The target is an acylphosphatase of bacterial origin, a small enzyme that hydrolyses acyl phosphates. The binder is a minibinder of 67 residues, built from helices joined by short loops. The site poses a mixed chemical problem: exposed aromatic rings on a target helix call for greasy partners, yet they stand among many positive charges and a few negative ones. Beside the helix lie a glycine-containing loop, a proline-rich loop and the edge of a strand. A binder has to cover the rings while giving the charges something suitable to face.

Every structure and every outcome below was computed by a prediction model, and none has been tested by experiment.

Target sequence: MAGPADARGHPGDGGHDVGDGGTRAVRLEVRGHVQGVGFRWFVREKARRWGCQGWVRNHPDGTVLIVVRGESHQVGGLLEDVRRGPPGARVDAIHEHPAHDDDFPHPFEIRKDR

Starting binder sequence: SRIERERRRFQALSPEQQREAVRNAQSELRGMLAEAERTGDVALHARIDKMADDMLDVFGDSFLLAQ

This is the structural model for those sequences.
Amino acid sequence: MAGPADARGHPGDGGHDVGDGGTRAVRLEVRGHVQGVGFRWFVREKARRWGCQGWVRNHPDGTVLIVVRGESHQVGGLLEDVRRGPPGARVDAIHEHPAHDDDFPHPFEIRKDR
Amino acid sequence: SRIERERRRFQALSPEQQREAVRNAQSELRGMLAEAERTGDVALHARIDKMADDMLDVFGDSFLLAQ
């Protein structure tokens, strides 16, 4: 019998594939020492490897902004990569917001700063 | 400027040569990222950031869309 918090899980939750409601779209604001360290290229390469759609850019306030859509495991995997960041980066916080009317280009791309 | 000169040179290439130039530049950046991840080389990461910006300016949408 599967116990509570079994990563393998049982019917409904465990182990597990996500049903058709497993698509996730989010807007991530990454704070820390994250500009000037190759963060955008790092994110692009990781997002493409996971198969995510969306874009990344530097924000004038010093943060990196990521808009991403994919299956829950793809977005979750990308989020783990983003939390780690490339060498030289220091990720202090990631703030997640709903992705309202954002576009999600394929393949995942870098956008120019404003 | 150097960027404008490089852009003009790129724009003068055939479509196949343009695709090859973009592929080569992206392959170079990918290799640099792998090296930086392996070694923790902070200066290399900064060079990647600048090089990517320069390549965006030279290749424009071709760099954003190529794969």
């Amino acid at each position: 019998m599967a116990g509570p918090a079994d990563a393998r899980g049982h019917p409904g939750d465990g182990g597990h594939d996500v049903g058709d409601g497993g698509t996730r779209a989010v807007r991530l604001e990454v704070r820390g020492h994250v500009q000037g360290v190759g963060f955008r290229w790092f994110v692009r390469e990781k997002a493409r490897r996971w198969g995510c759609q969306g874009w990344v850019r530097n924000h004038p306030d010093g943060t990196v902004l990521i808009v991403v859509r994919g299956e829950s495991h793809q977005v979750g995997g990308l989020l783990e990569d983003v939390r780690r960041g490339p060498p030289g980066a220091r990720v202090d916080a990631i703030h997640e917001h709903p992705a309202h009317d954002d576009d999600f280009p394929h393949p995942f791309e870098i956008r120019k700063d404003r | 400027s150097r960027i404008e000169r490089e852009r003009r040179r790129f724009q003068a290439l055939s479509p196949e040569q343009q695709r090859e130039a973009v592929r080569n530049a992206q392959s170079e950046l990918r290799g640099m990222l792998a090296e930086a991840e392996r070694t923790g080389d902070v200066a290399l990461h900064a060079r990647i950031d600048k090089m990517a910006d320069d390549m965006l300016d030279v290749f424009g949408d071709s760099f954003l869309l190529a794969q």

On the target, W41 and F42 are the helix's aromatic residues, with R40, R44, E45, K46 and R48 around them. G36, V37 and G38 form one neighbouring loop, P86, P87 and G88 another, and E109, I110 and R111 belong to the strand, followed by K112. In the starting design, binder helices 2 and 3 covered most of this surface, and helix 4 reached W41 through F63. This design was the first current lead.

## Round 1: V42I + D49S

Both changes fell on binder helix 3. V42 rested against the target's G88. D49 sat by G36 and G38, hydrogen-bonded to the backbone of G38, and formed a salt bridge with the target's R40. V42I added a little greasy bulk, while D49S replaced an acid with a small neutral side chain.

The V42I + D49S variant showed reduced predicted binding to the target, and the current lead stayed in place. The model did not settle on a trustworthy placement, so the new contacts are unknown. A likely contributor is the lost negative charge opposite R40, though this round could not separate the two changes.

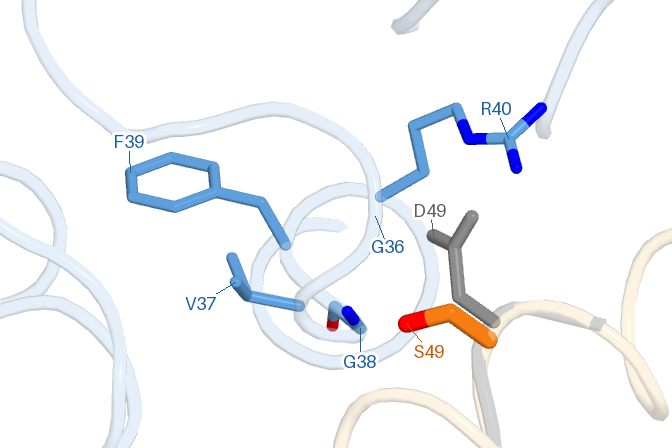
Close-up of D49S laid onto the earlier design's pose, with the old side chain in gray, the new one in orange and target residues G36, V37, G38, F39 and R40 in blue. Throughout, dashed lines are the polar contacts of just the one model drawn; the text counts only contacts that most of the models share.

## Round 2: R30I

R30, on binder helix 2, had mixed company: a salt bridge with the target's E45, but also the like charge of R44 close by. R30I removed the charge and left a branched greasy side chain.

Upon R30I, the complex with the target was predicted to form about as readily as before. The lead was kept unchanged. No reliable contacts came with the variant, but the result would fit a salt bridge whose benefit was largely offset by the repulsion from R44.

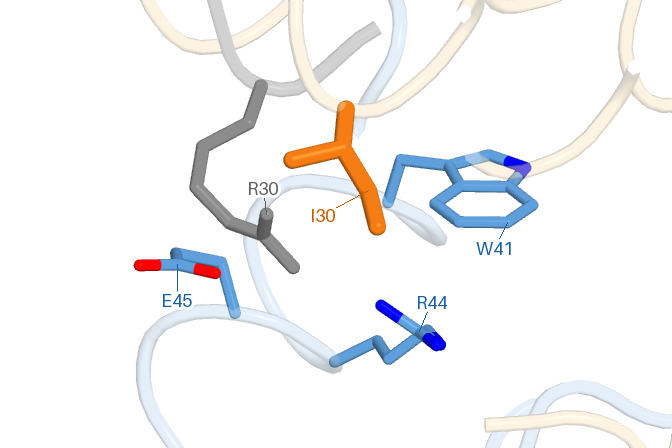
Close-up of R30I near target residues W41, R44 and E45.

## Round 3: L29E + L33A

These two leucines sat one helical turn apart on binder helix 2. L29 lay against the target's W41, and L33 touched W41, F42 and E45. L29E put a negative charge in place of a greasy side chain, and L33A cut the other back to a single methyl group.

By the model's reckoning, the L29E + L33A variant was a weaker binder than the running best, which therefore carried forward. Its pose was too uncertain to read contacts from. Both changes took greasy surface away from the aromatic patch, which probably mattered, but their shares cannot be divided.

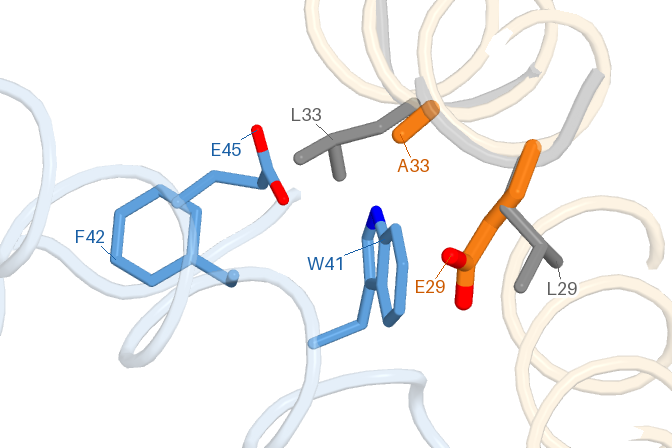
Close-up of L29E and L33A laid onto the earlier design's pose, near target residues W41, F42 and E45.

## Round 4: L29F + I48Q

L29 and I48, on binder helices 2 and 3, both lay against the target's W41. L29F kept the greasy character and added an aromatic ring. I48Q exchanged a greasy side chain for a polar one.

Under L29F + I48Q, the predicted affinity of this binder moved downward, and the lead remained as it was. The model gave no dependable view of the new contacts. Setting a polar group against W41 may have cost more than the extra ring returned, but L29F was not tested alone.

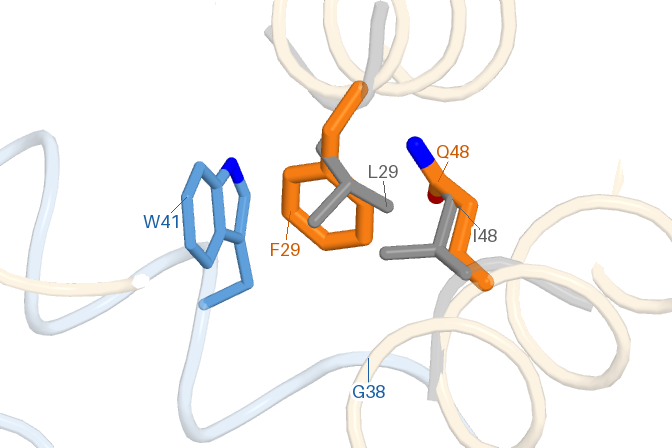
Close-up of L29F and I48Q laid onto the earlier design's pose, near target residues G38 and W41.

## Round 5: A36F + L56M

Both positions lay at the margins of the interface. A36, on binder helix 2, just met the target's P87, and L56, on helix 3, just met I110. A36F introduced a large ring, while L56M swapped one greasy side chain for a more flexible one.

The A36F + L56M variant showed reduced predicted binding to the target, so the lead did not change. With no confident placement, the contacts cannot explain the loss. The much larger side chain at position 36 may have been hard to fit, but L56M could also have contributed.

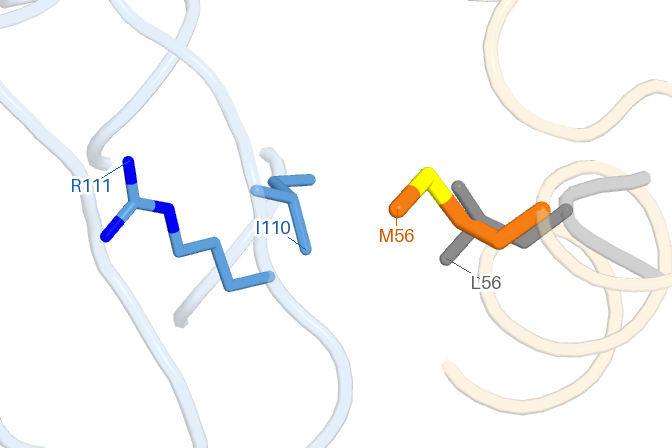
Close-up of L56M near target residues I110 and R111.

## Round 6: E37D + G40F

E37, near the end of binder helix 2, lay against the target's F42 and P87. G40, in the loop that follows, made only light contact with P87. E37D kept the negative charge on a shorter side chain; G40F placed a bulky ring where there had been no side chain at all.

Upon E37D + G40F, the complex with the target was predicted to form less readily. The previous design remained the lead. The new arrangement was not resolved with confidence. Bulk in place of glycine is one plausible cause and the shorter acid another, and the round does not choose between them.

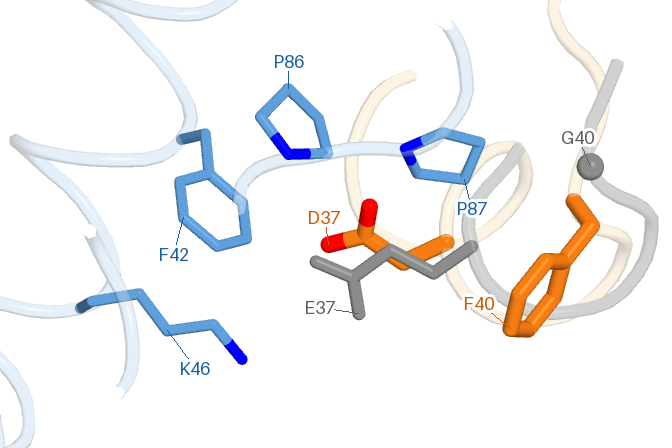
Close-up of E37D and G40F near target residues F42, K46, P86 and P87.

## Round 7: L64Y + Q67W

This round moved to the binder's far end. L64, on helix 4, lightly touched the target's R48, E109 and I110, while Q67, in the tail, brushed R48. L64Y and Q67W both brought in larger aromatic side chains.

By the model's reckoning, the L64Y + Q67W variant was about as good a binder as the running best, and it was not carried forward. Its contacts could not be read reliably. Extra aromatic surface brought no net predicted gain here, although opposing effects from the two changes could be hidden in that result.

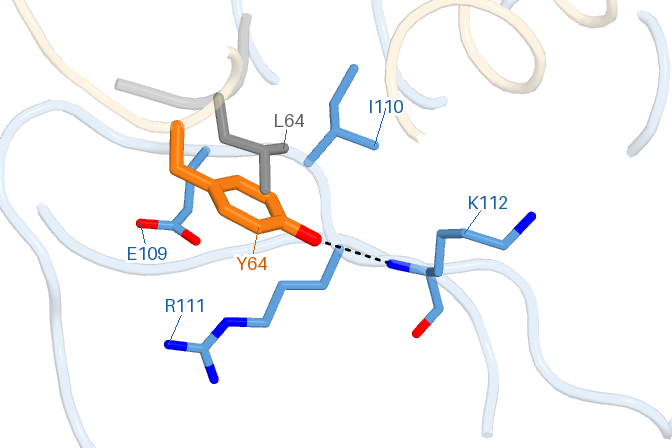
Close-up of L64Y near target residues E109, I110, R111 and K112.

## Round 8: I48Q + F63V

I48 on binder helix 3 and F63 on helix 4 both rested on the target's W41. I48Q again made the first position polar, this time alongside F63V, which replaced an aromatic ring with a smaller greasy side chain.

Under I48Q + F63V, the predicted affinity of this binder moved downward, and the lead held its place. No firm set of contacts emerged. Both changes reduced the greasy surface offered to W41, which is the likeliest common reason, with neither singled out.

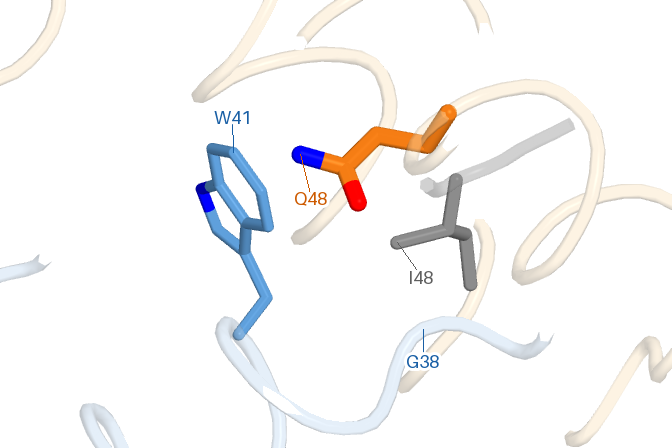
Close-up of I48Q near target residues G38 and W41.

## Round 9: R30M + D53T

R30 was the binder arginine that bridged to the target's E45 beside R44. D53, on binder helix 3, formed a salt bridge with the target's R40. R30M and D53T together removed one positive and one negative charge.

The R30M + D53T variant showed reduced predicted binding to the target, leaving the lead as before. The model could not place it with confidence. Since R30I alone had made little difference, suspicion falls on the loss of the acid facing R40, but methionine is not isoleucine, and D53T was never isolated.

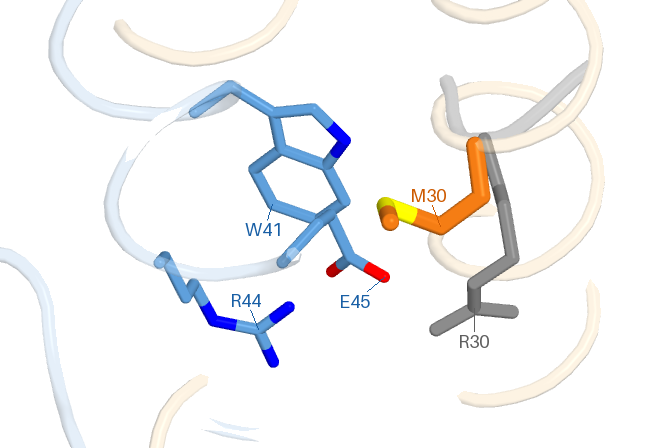
Close-up of R30M laid onto the earlier design's pose, near target residues W41, R44 and E45.

## Round 10: I48D

I48 was changed by itself this time. The isoleucine lay against the target's W41, and I48D put a short, negatively charged side chain there instead.

Upon I48D, the complex with the target was predicted to form less readily, and the lead was retained. The variant's contacts stayed unclear. A charged group is a poor substitute for a greasy one against an aromatic ring, which probably accounts for the drop and agrees with both rounds that contained I48Q.

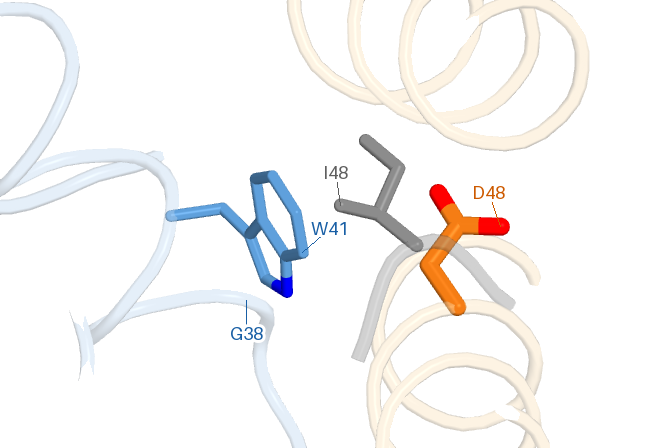
Close-up of I48D near target residues G38 and W41.

## Round 11: L33F

L33, in the middle of binder helix 2, touched the target's W41, F42 and E45. L33F kept the position greasy but replaced the leucine with a larger, aromatic side chain.

By the model's reckoning, the L33F variant was a far stronger binder than the running best, and it became the current lead. F33 kept all three of its predecessor's contacts. Elsewhere on the binder, V42 reached the target's P87 and A52 met W41, while Q26 left W41, R30 lost its bridge to E45, and H45 lost its hydrogen bond to the backbone of V37. The larger ring probably suits the aromatic patch better.

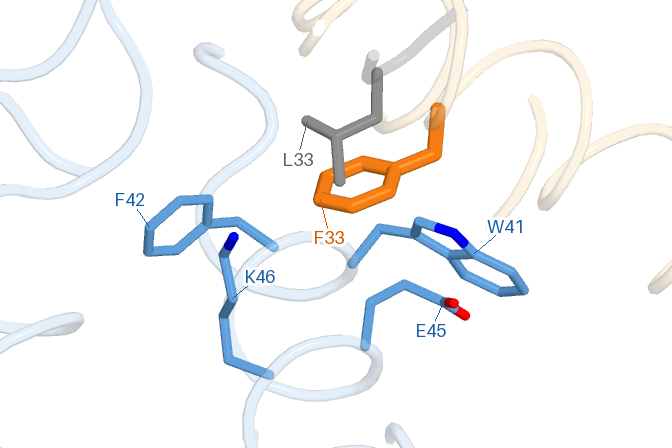
Close-up of L33F near target residues W41, F42, E45 and K46.

## Round 12: D49T

In the new lead, binder D49 still sat by the target's G36 and G38 and kept its salt bridge with R40. D49T replaced the acid with a neutral side chain carrying a hydroxyl and a methyl group.

Under D49T, the predicted affinity of this binder moved sharply downward, so the L33F design stayed in the lead. The binder settled in a different pose, where T49 touched the target's G38, W41 and F42. Threonine has no charge with which to answer R40, and that loss is a probable part of the cause.

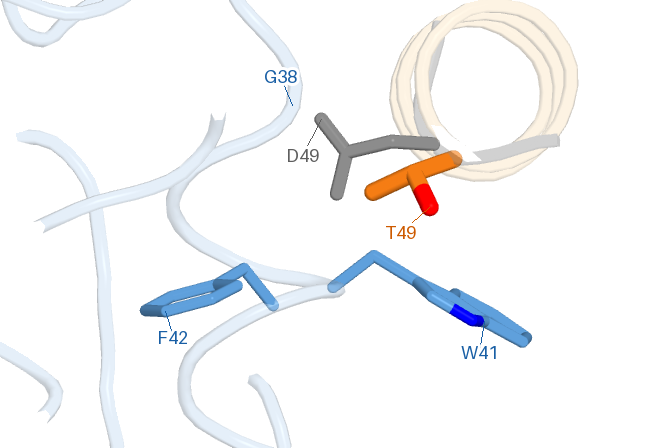
Close-up of D49T, with the old binder laid onto the new pose, near target residues G38, W41 and F42.

## Round 13: L65K

L65, on binder helix 4, had no steady contact with the target. L65K exchanged it for a long, positively charged side chain.

The L65K variant showed essentially unchanged predicted binding to the target, and the lead was not replaced. K65 made only slight contact with the target's P107, and the backbone of the neighbouring binder residue A66 gained a hydrogen bond to R48. The small effect suits a position at the edge of the interface.

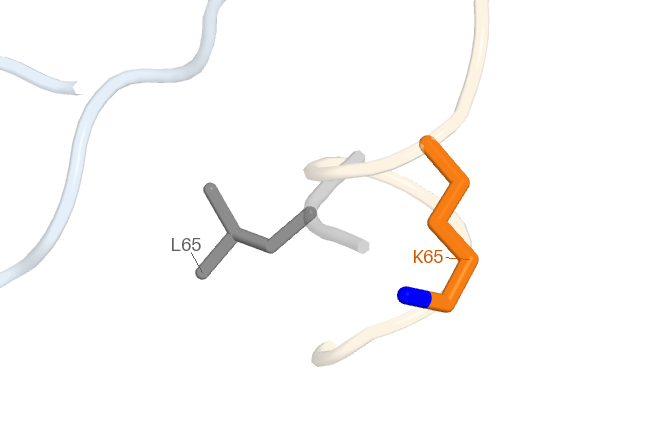
Close-up of L65K, with the old binder laid onto the new pose and no target residue close enough to be drawn.

## Round 14: F33L + L65N

F33 covered the target's W41, F42 and E45; L65 still had no steady partner. F33L restored the original leucine, and L65N made the edge position polar.

Upon F33L + L65N, the complex with the target was predicted to form far less readily. The lead kept F33 and L65. No confident pose accompanied the result. Losing the aromatic ring is the likelier cause, given the large gain when it was introduced, although L65N was not tried separately.

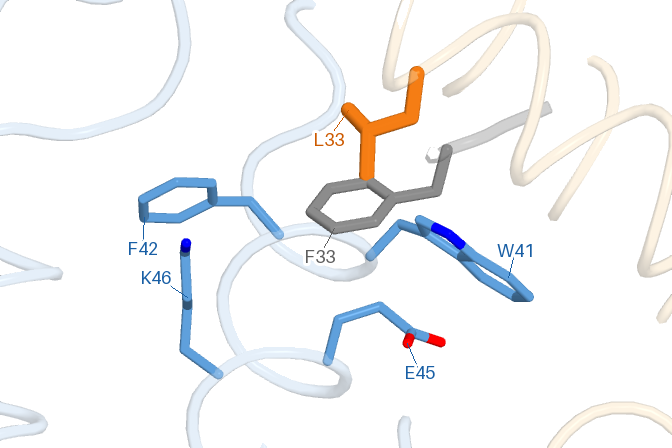
Close-up of F33L near target residues W41, F42, E45 and K46.

## Round 15: D49M

D49 was changed again, from the same contacts with the target's G36, G38 and R40. D49M offered a long, greasy and uncharged side chain.

By the model's reckoning, the D49M variant was a far weaker binder than the running best, which stayed unchanged. Its new contacts could not be trusted. Like serine and threonine, methionine cannot supply the negative charge that faced R40, and this probably explains much of the fall.

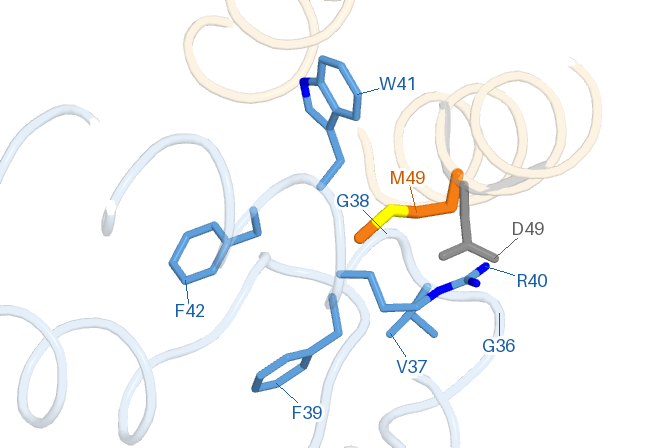
Close-up of D49M laid onto the earlier design's pose, near target residues G36, V37, G38, F39, R40, W41 and F42.

## Round 16: V42I

V42 returned on its own. In the current lead this helix 3 residue lay against the target's P87 and G88, and V42I extended it slightly without altering its greasy nature.

Under V42I, the predicted affinity of this binder hardly moved, and valine was kept. I42 touched the same P87 and G88. The two side chains are close in size and character, so a small effect is unsurprising. It also makes D49S the likelier source of the loss in round 1, though that pair was tried on an earlier lead.

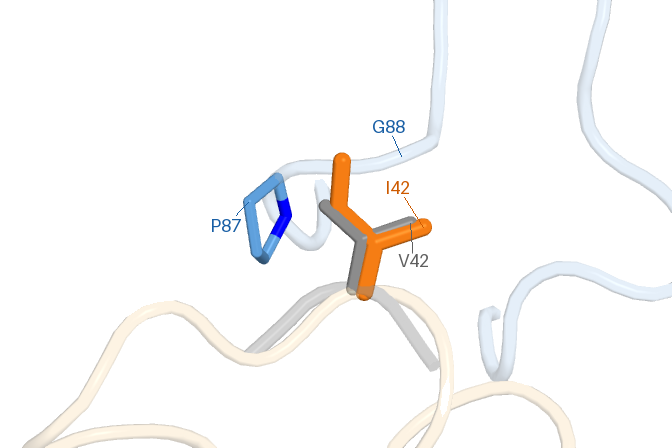
Close-up of V42I near target residues P87 and G88.

## Round 17: D57H + L64N

D57, late in binder helix 3, formed a salt bridge with the target's K112. L64, on helix 4, lightly touched E109 and I110. D57H gave up the acid for a ring that is often neutral, and L64N replaced a greasy side chain with a polar one.

The D57H + L64N variant showed improved predicted binding to the target and became the current lead. H57 kept only a faint contact with K112. N64 lay against E109, and its side chain hydrogen-bonded to the backbone of I110. Binder L56 now met R111 and F63 met I110, while E37 no longer touched F42. The new hydrogen bond is a plausible source of the gain, but the two changes were not separated.

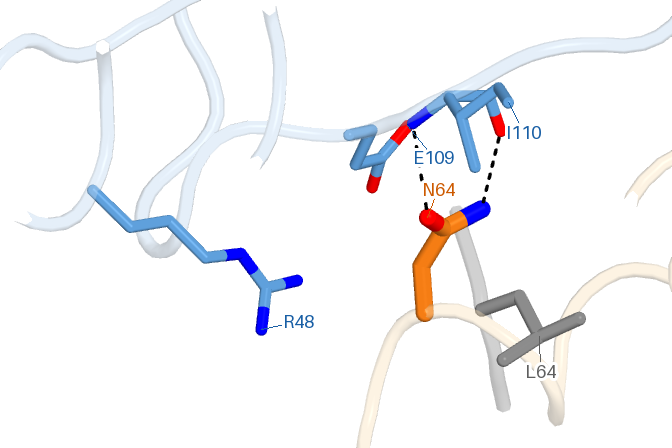
Close-up of L64N near target residues R48, E109 and I110.

## The overall best

The best design overall was the one from round 17, which carries L33F + D57H + L64N relative to the start. It was predicted to bind far better than the starting design, with a confidently modelled interface.

Final binder sequence: SRIERERRRFQALSPEQQREAVRNAQSELRGMFAEAERTGDVALHARIDKMADDMLHVFGDSFNLAQ

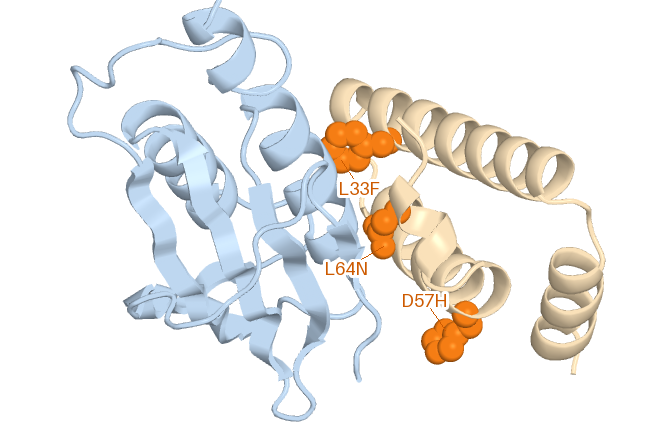
The whole final complex, with the target in pale blue, the binder in pale orange and the side chains that differ from the start as orange spheres.

## What this target wants from a binder

The predictions favor a greasy, partly aromatic surface over the target's W41 and F42. Binder position 33 is the clearest case: phenylalanine was far better than leucine. Position 48 should stay greasy, since aspartate alone lowered the prediction and both pairs containing glutamine did too. L29 and F63 also cover W41 and seem worth keeping, but they were changed only in company.

The target's R40 calls for negative charge. D49 is the firmest requirement: threonine and methionine each brought a large predicted loss, and serine was part of a losing pair. D53 also bridges to R40 and probably deserves to stay acidic, on thinner evidence.

At the target's strand edge, asparagine at position 64 pairs a polar side chain with the backbone of I110. It came together with D57H, so its own share is uncertain; that pair's gain does suggest that the salt bridge from D57 to K112 can be spared.

Some positions are forgiving. Valine and isoleucine served about equally at 42, R30 could become isoleucine at little predicted cost, and lysine was tolerated at 65. What the predictions disfavor most clearly is charge against W41 and the loss of the acid at 49. Large rings at 36 and 40 call for caution, since each appeared in a pair that lowered predicted binding.